# Minibinder variants against Death-on-curing protein

The target is Death-on-curing protein from the Rhizobium/Agrobacterium group.

Target sequence: MARPLNKAGETDTFAFAAAYLYAIVKNHPFVDGNERTGYLAAFTFLYINNYVVNADNAQVITFVLAVAAGEIDEEGATRFLRDFTVALNR

Starting binder, the first template: MSPEEQRVKAHLIEQITRTLDGPDLDEASEDVAVDMSRSALILMEEAGIEDDDFPPDTREIIRKMRELLQ

All structures and outcomes here are model-based predictions, and none has been tested experimentally.

## Met36 to Glu

Problem: What happens when Met36, in the binder's second helix, becomes Glu?

Solution: The mutation is predicted to impair binding severely. Met36 rests against target Thr37, whereas the variant cannot be placed reliably. Burying a charge where a nonpolar chain sat is probably costly.

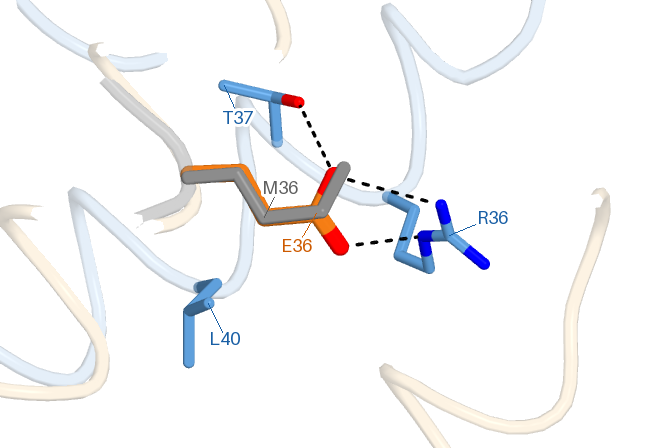
Met36 to Glu, with the old side chain gray, the new one orange, and target Arg36, Thr37 and Leu40 blue. The close-ups each come from a single predicted structure, whose polar contacts are dashed; the text follows the consensus of the predictions, so the two can differ.

## Asp21 to Asn and Ile42 to Val

Problem: How does the binder fare with Asp21 to Asn in helix 1 and Ile42 to Val in helix 2?

Solution: The modelled interface deteriorates. In the template, Asp21 grazes target Arg36 and Ile42 meets target Thr44; the variant's position is uncertain. Either the lost charge or the lost methyl group could be responsible.

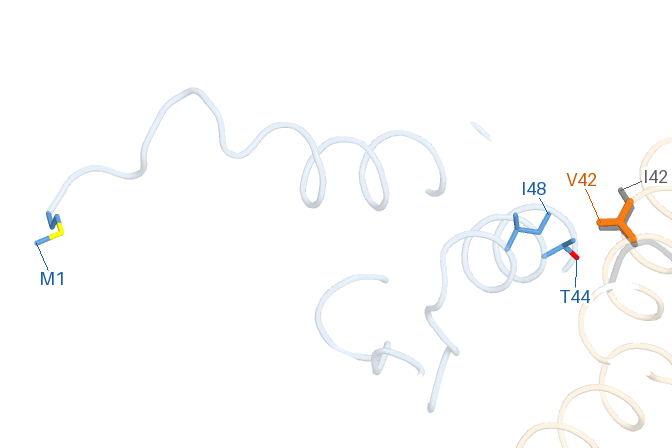
Ile42 to Val, with target Met1, Thr44 and Ile48.

## Ala28 to Leu and Ala40 to Gln

Problem: What follows from Ala28 to Leu in the binder's loop, together with Ala40 to Gln in helix 2?

Solution: Predicted binding is greatly impaired. The alanines lightly touch target Val31 and Leu40, respectively, and the variant has no dependable placement. Crowding is plausible, but neither mutation can be singled out.

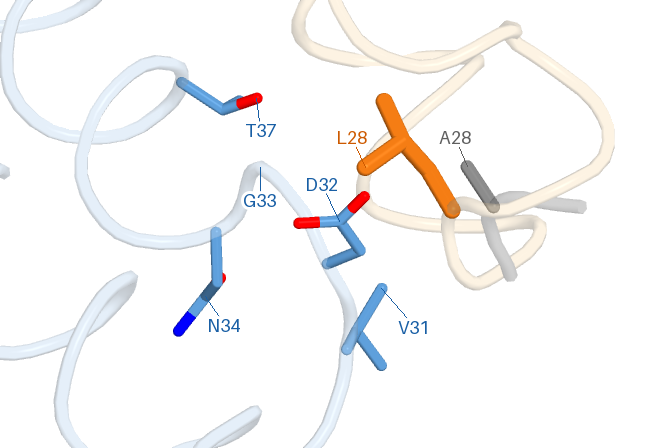
Ala28 to Leu, overlaid on the template's pose, with target Val31, Asp32 and Gly33.

## Glu46 to Gly

Problem: What is the effect of Glu46 to Gly in the binder's second helix?

Solution: The modelled interface deteriorates sharply. Glu46 lies against target Tyr47 and Ile48. Glycine has no side chain to offer them and tends to loosen helices, which may explain why no clear arrangement emerges.

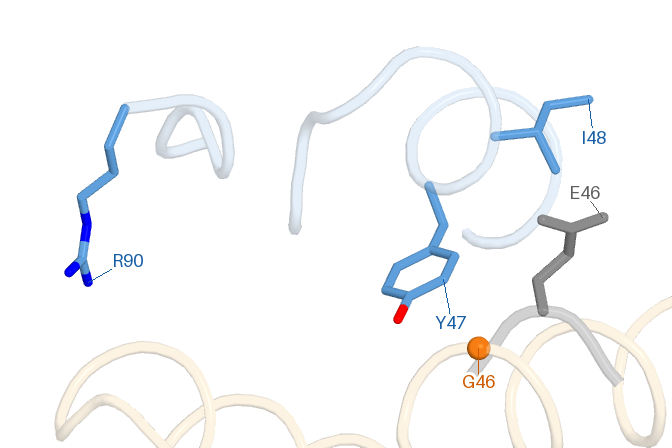
Glu46 to Gly, with target Tyr47, Ile48 and Arg90.

## Arg18 to Lys and Glu46 to Met

Problem: What if the binder takes Glu46 to Met, along with Arg18 to Lys in helix 1?

Solution: The pair is predicted to impair binding severely, leaving the pose unresolved. In the template, Arg18 skims target Arg36, Asn57 and Ile61. Methionine, like glycine, removes the charge of Glu46, so that charge may matter, although the lysine could also contribute.

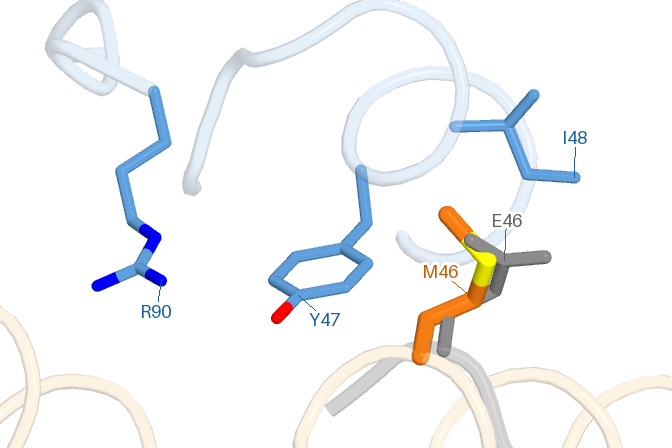
Glu46 to Met, with target Tyr47, Ile48 and Arg90.

## Asp35 to Ala

Problem: How does Asp35 to Ala, in helix 2, affect the binder?

Solution: The modelled interface deteriorates. Asp35 only brushes target Ile24 and Thr37, and the variant cannot be positioned with confidence, so the contacts do not explain the loss.

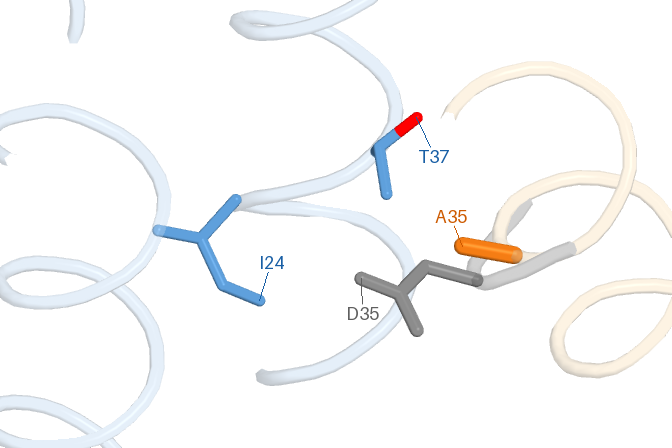
Asp35 to Ala, with target Ile24 and Thr37.

## Glu14 to Leu

Problem: What comes of Glu14 to Leu in the binder's first helix?

Solution: Predicted binding is strongly impaired. Glu14 hydrogen-bonds to target Asn57, which a leucine side chain cannot do. The variant has no settled pose, suggesting that this polar link helps locate the helix.

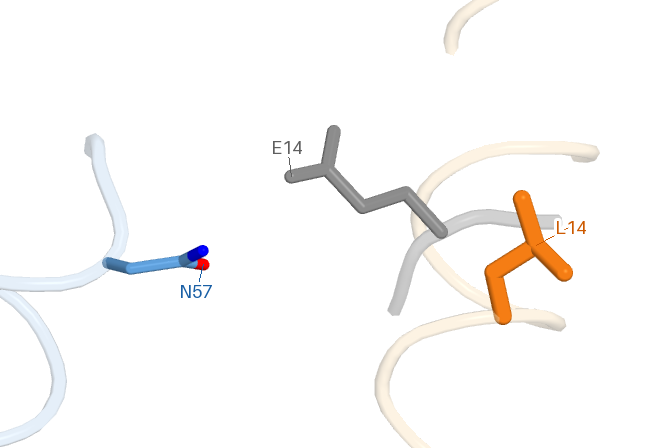
Glu14 to Leu, overlaid on the template's pose, with target Asn57.

## Ser39 to Asp

Problem: What happens when binder Ser39, in helix 2, becomes Asp?

Solution: The modelled interface deteriorates greatly. Ser39 nestles against target Leu40 and Thr44, with a backbone hydrogen bond to the latter. The variant's placement is unreliable, perhaps because a larger, charged group does not fit this close approach.

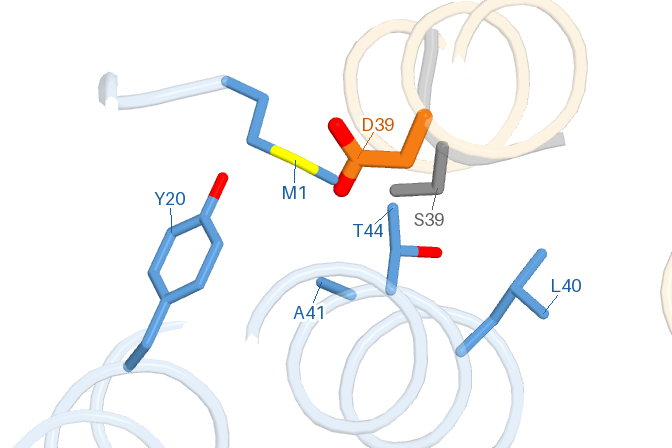
Ser39 to Asp, overlaid on the template's pose, with target Leu40, Ala41 and Thr44.

## Val8 to Met

Problem: What does Val8 to Met do in the binder's first helix?

Solution: Predicted binding is essentially unchanged. Val8 contacts target Leu88, while Met8 meets target Val52, and binder Arg18 gains packing against target Asn57. One nonpolar contact seems to substitute for another. The starting design remains the template.

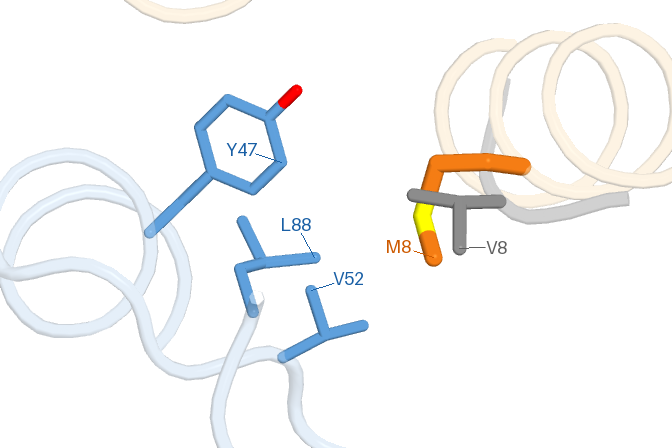
Val8 to Met, with target Tyr47, Val52 and Leu88.

## Asp35 to Leu

Problem: How does the binder respond to Asp35 to Leu in helix 2?

Solution: The mutation is predicted to impair binding severely. Leucine might seem suited to target Ile24, which Asp35 grazes, but there is no trustworthy pose from which to explain the result.

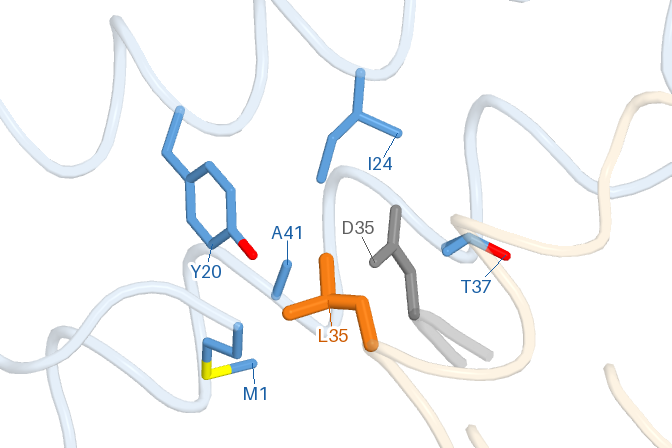
Asp35 to Leu, overlaid on the template's pose, with target Ile24, Thr37 and Ala41.

## Leu12 to His

Problem: What if binder Leu12, in helix 1, becomes His?

Solution: The modelled interface deteriorates, and the binder's position becomes uncertain. Leu12 sits against target Phe43 and Tyr47, an aromatic patch that probably prefers an aliphatic partner to polar histidine.

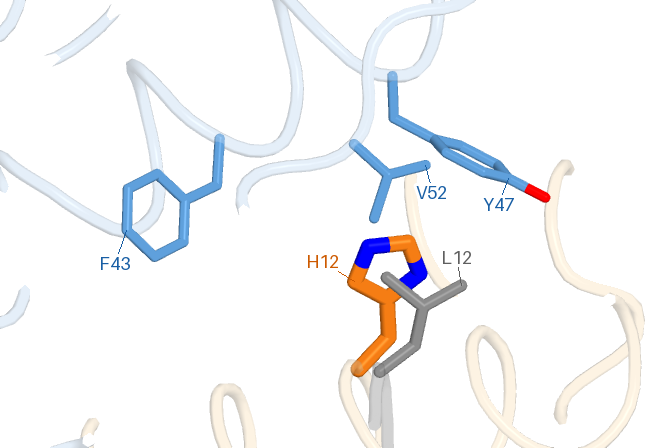
Leu12 to His, with target Phe43, Tyr47 and Val52.

## Ala28 to Met

Problem: What results from Ala28 to Met in the binder's loop?

Solution: The mutation is predicted to improve binding greatly, and this variant becomes the template. Ala28 skims only target Val31, while Met28 also reaches Asp32 and Gly33, all lightly. Elsewhere, binder Arg18 gains packing with target Asn57, binder Asp21 a backbone hydrogen bond to target Arg36, and binder Val32 packing with target Asn34. The benefit may therefore come from better seating of the whole binder.

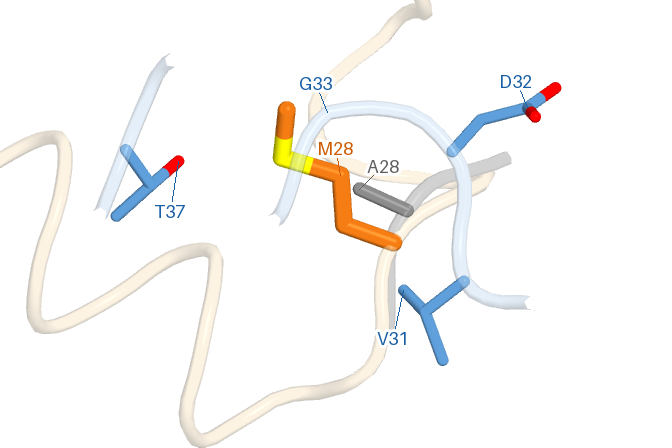
Ala28 to Met, with target Val31, Asp32, Gly33 and Thr37.

## Ala47 to Met

Problem: How does this template fare with Ala47 to Met in helix 2?

Solution: The modelled interface deteriorates sharply. Ala47 lies directly against target Tyr47, and the variant finds no convincing placement. There is probably little room for more than a methyl group.

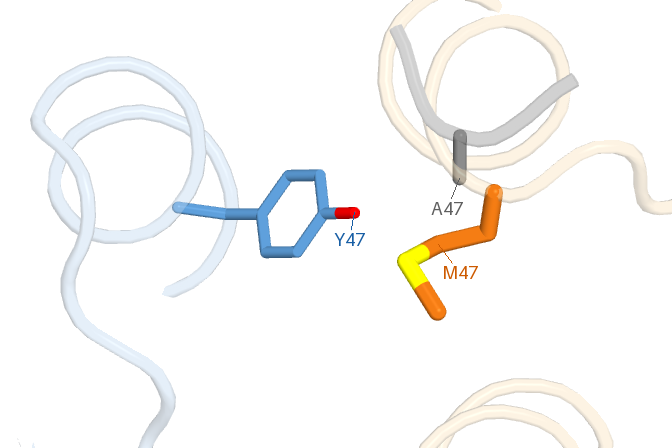
Ala47 to Met, with target Tyr47.

## Thr19 to Glu and Ala40 to Gly

Problem: What do Thr19 to Glu in helix 1 and Ala40 to Gly in helix 2 do to the binder?

Solution: Together they are predicted to impair binding. Thr19 contacts target Arg36 and Leu40, but Glu19 keeps only Leu40, which Gly40 grazes just as alanine does. Binder His11 and Asp35 also lose their packing against target Phe43 and Ile24, respectively. Poorer fit at position 19 or a floppier second helix could be the cause.

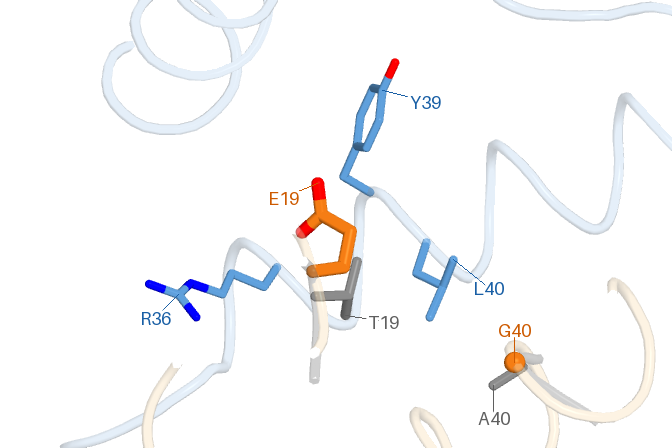
Thr19 to Glu and Ala40 to Gly, with target Arg36, Tyr39 and Leu40.

## Asp35 to Leu alongside Met28

Problem: What does Asp35 to Leu do in the template carrying Met28?

Solution: The modelled interface improves, and the mutation is carried forward. Here Asp35 packs against target Ile24 alone, whereas Leu35 covers Ile24, Thr37 and Ala41. The same mutation fares badly with Ala28, so Met28 may seat the binder where leucine can use this largely nonpolar patch.

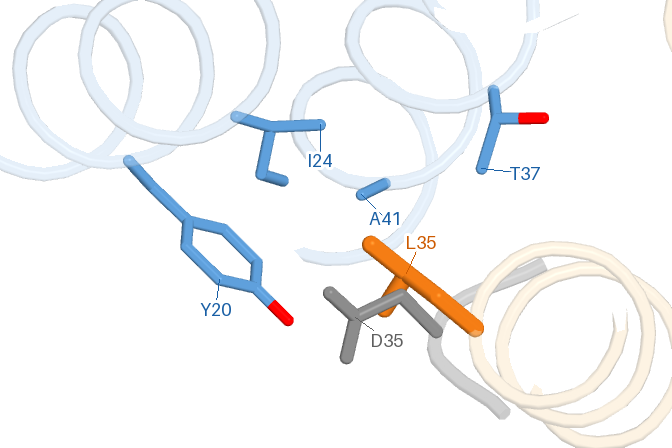
Asp35 to Leu, with target Tyr20, Ile24, Thr37 and Ala41.

## Leu12 to Val and Arg18 to Thr

Problem: What follows from Leu12 to Val and Arg18 to Thr, both in the binder's first helix?

Solution: The pair is predicted to improve binding, and both join the template. Val12 retains contact with target Phe43 and Tyr47. Thr18 keeps the hydrogen bond to target Asn57 but shifts its packing from there to target Arg36.

Binder His11 also gains contact with target Asn54, binder Gln15 a hydrogen bond to target Arg36, and binder Pro23 contact with target Gly33. Shorter side chains, or less positive charge near Arg36, may let the helix settle, but neither mutation is tested alone.

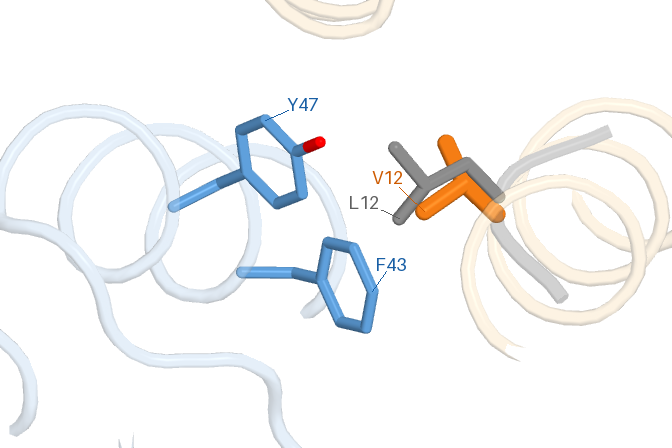
Leu12 to Val, with target Phe43 and Tyr47.

## Ser29 to Asp

Problem: What is the effect of Ser29 to Asp in the binder's loop?

Solution: Predicted binding stays about the same, so the template keeps serine. Ser29 brushes target Val31, and Asp29 adds only a glancing contact with target His28, suggesting a peripheral position.

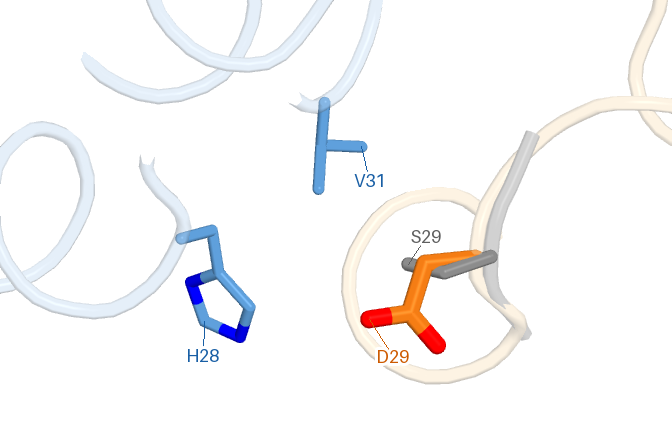
Ser29 to Asp, with target His28 and Val31.

## What this target wants from a binder

The best design combines Leu12 to Val, Arg18 to Thr, Ala28 to Met and Asp35 to Leu, and is predicted to bind far better than the start.

Final sequence: MSPEEQRVKAHVIEQITTTLDGPDLDEMSEDVAVLMSRSALILMEEAGIEDDDFPPDTREIIRKMRELLQ

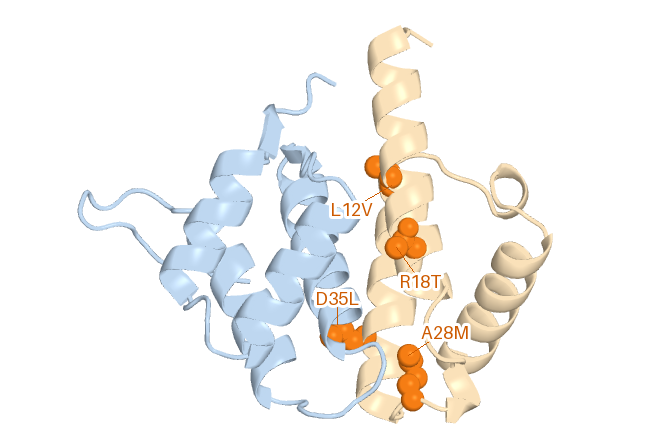
The final complex, with the target pale blue, the binder pale orange and side chains that differ from the start as orange spheres.

In the binder's first helix, the predictions favor an aliphatic residue at position 12 against target Phe43 and Tyr47, and hydrogen-bonding side chains at 14 and 18 for target Asn57. Binder His11, Gln15 and Thr19 extend this face across target Phe43, Arg36 and Leu40. In the loop, they favor Met28, while binder positions 8 and 29 tolerate the alternatives tried.

In the second helix, they favor Met36 against target Thr37, small residues at 39 and 47, and Leu35 provided Met28 is present. Binder Ile42 and Leu43 cover target Thr44, and binder Glu46 lies against target Tyr47 and Ile48, forming a salt bridge with target Arg90 in the final model.

The predictions argue against acidic residues at binder positions 36 and 39, histidine at 12, leucine at 14, glycine at 46 and added bulk at 47.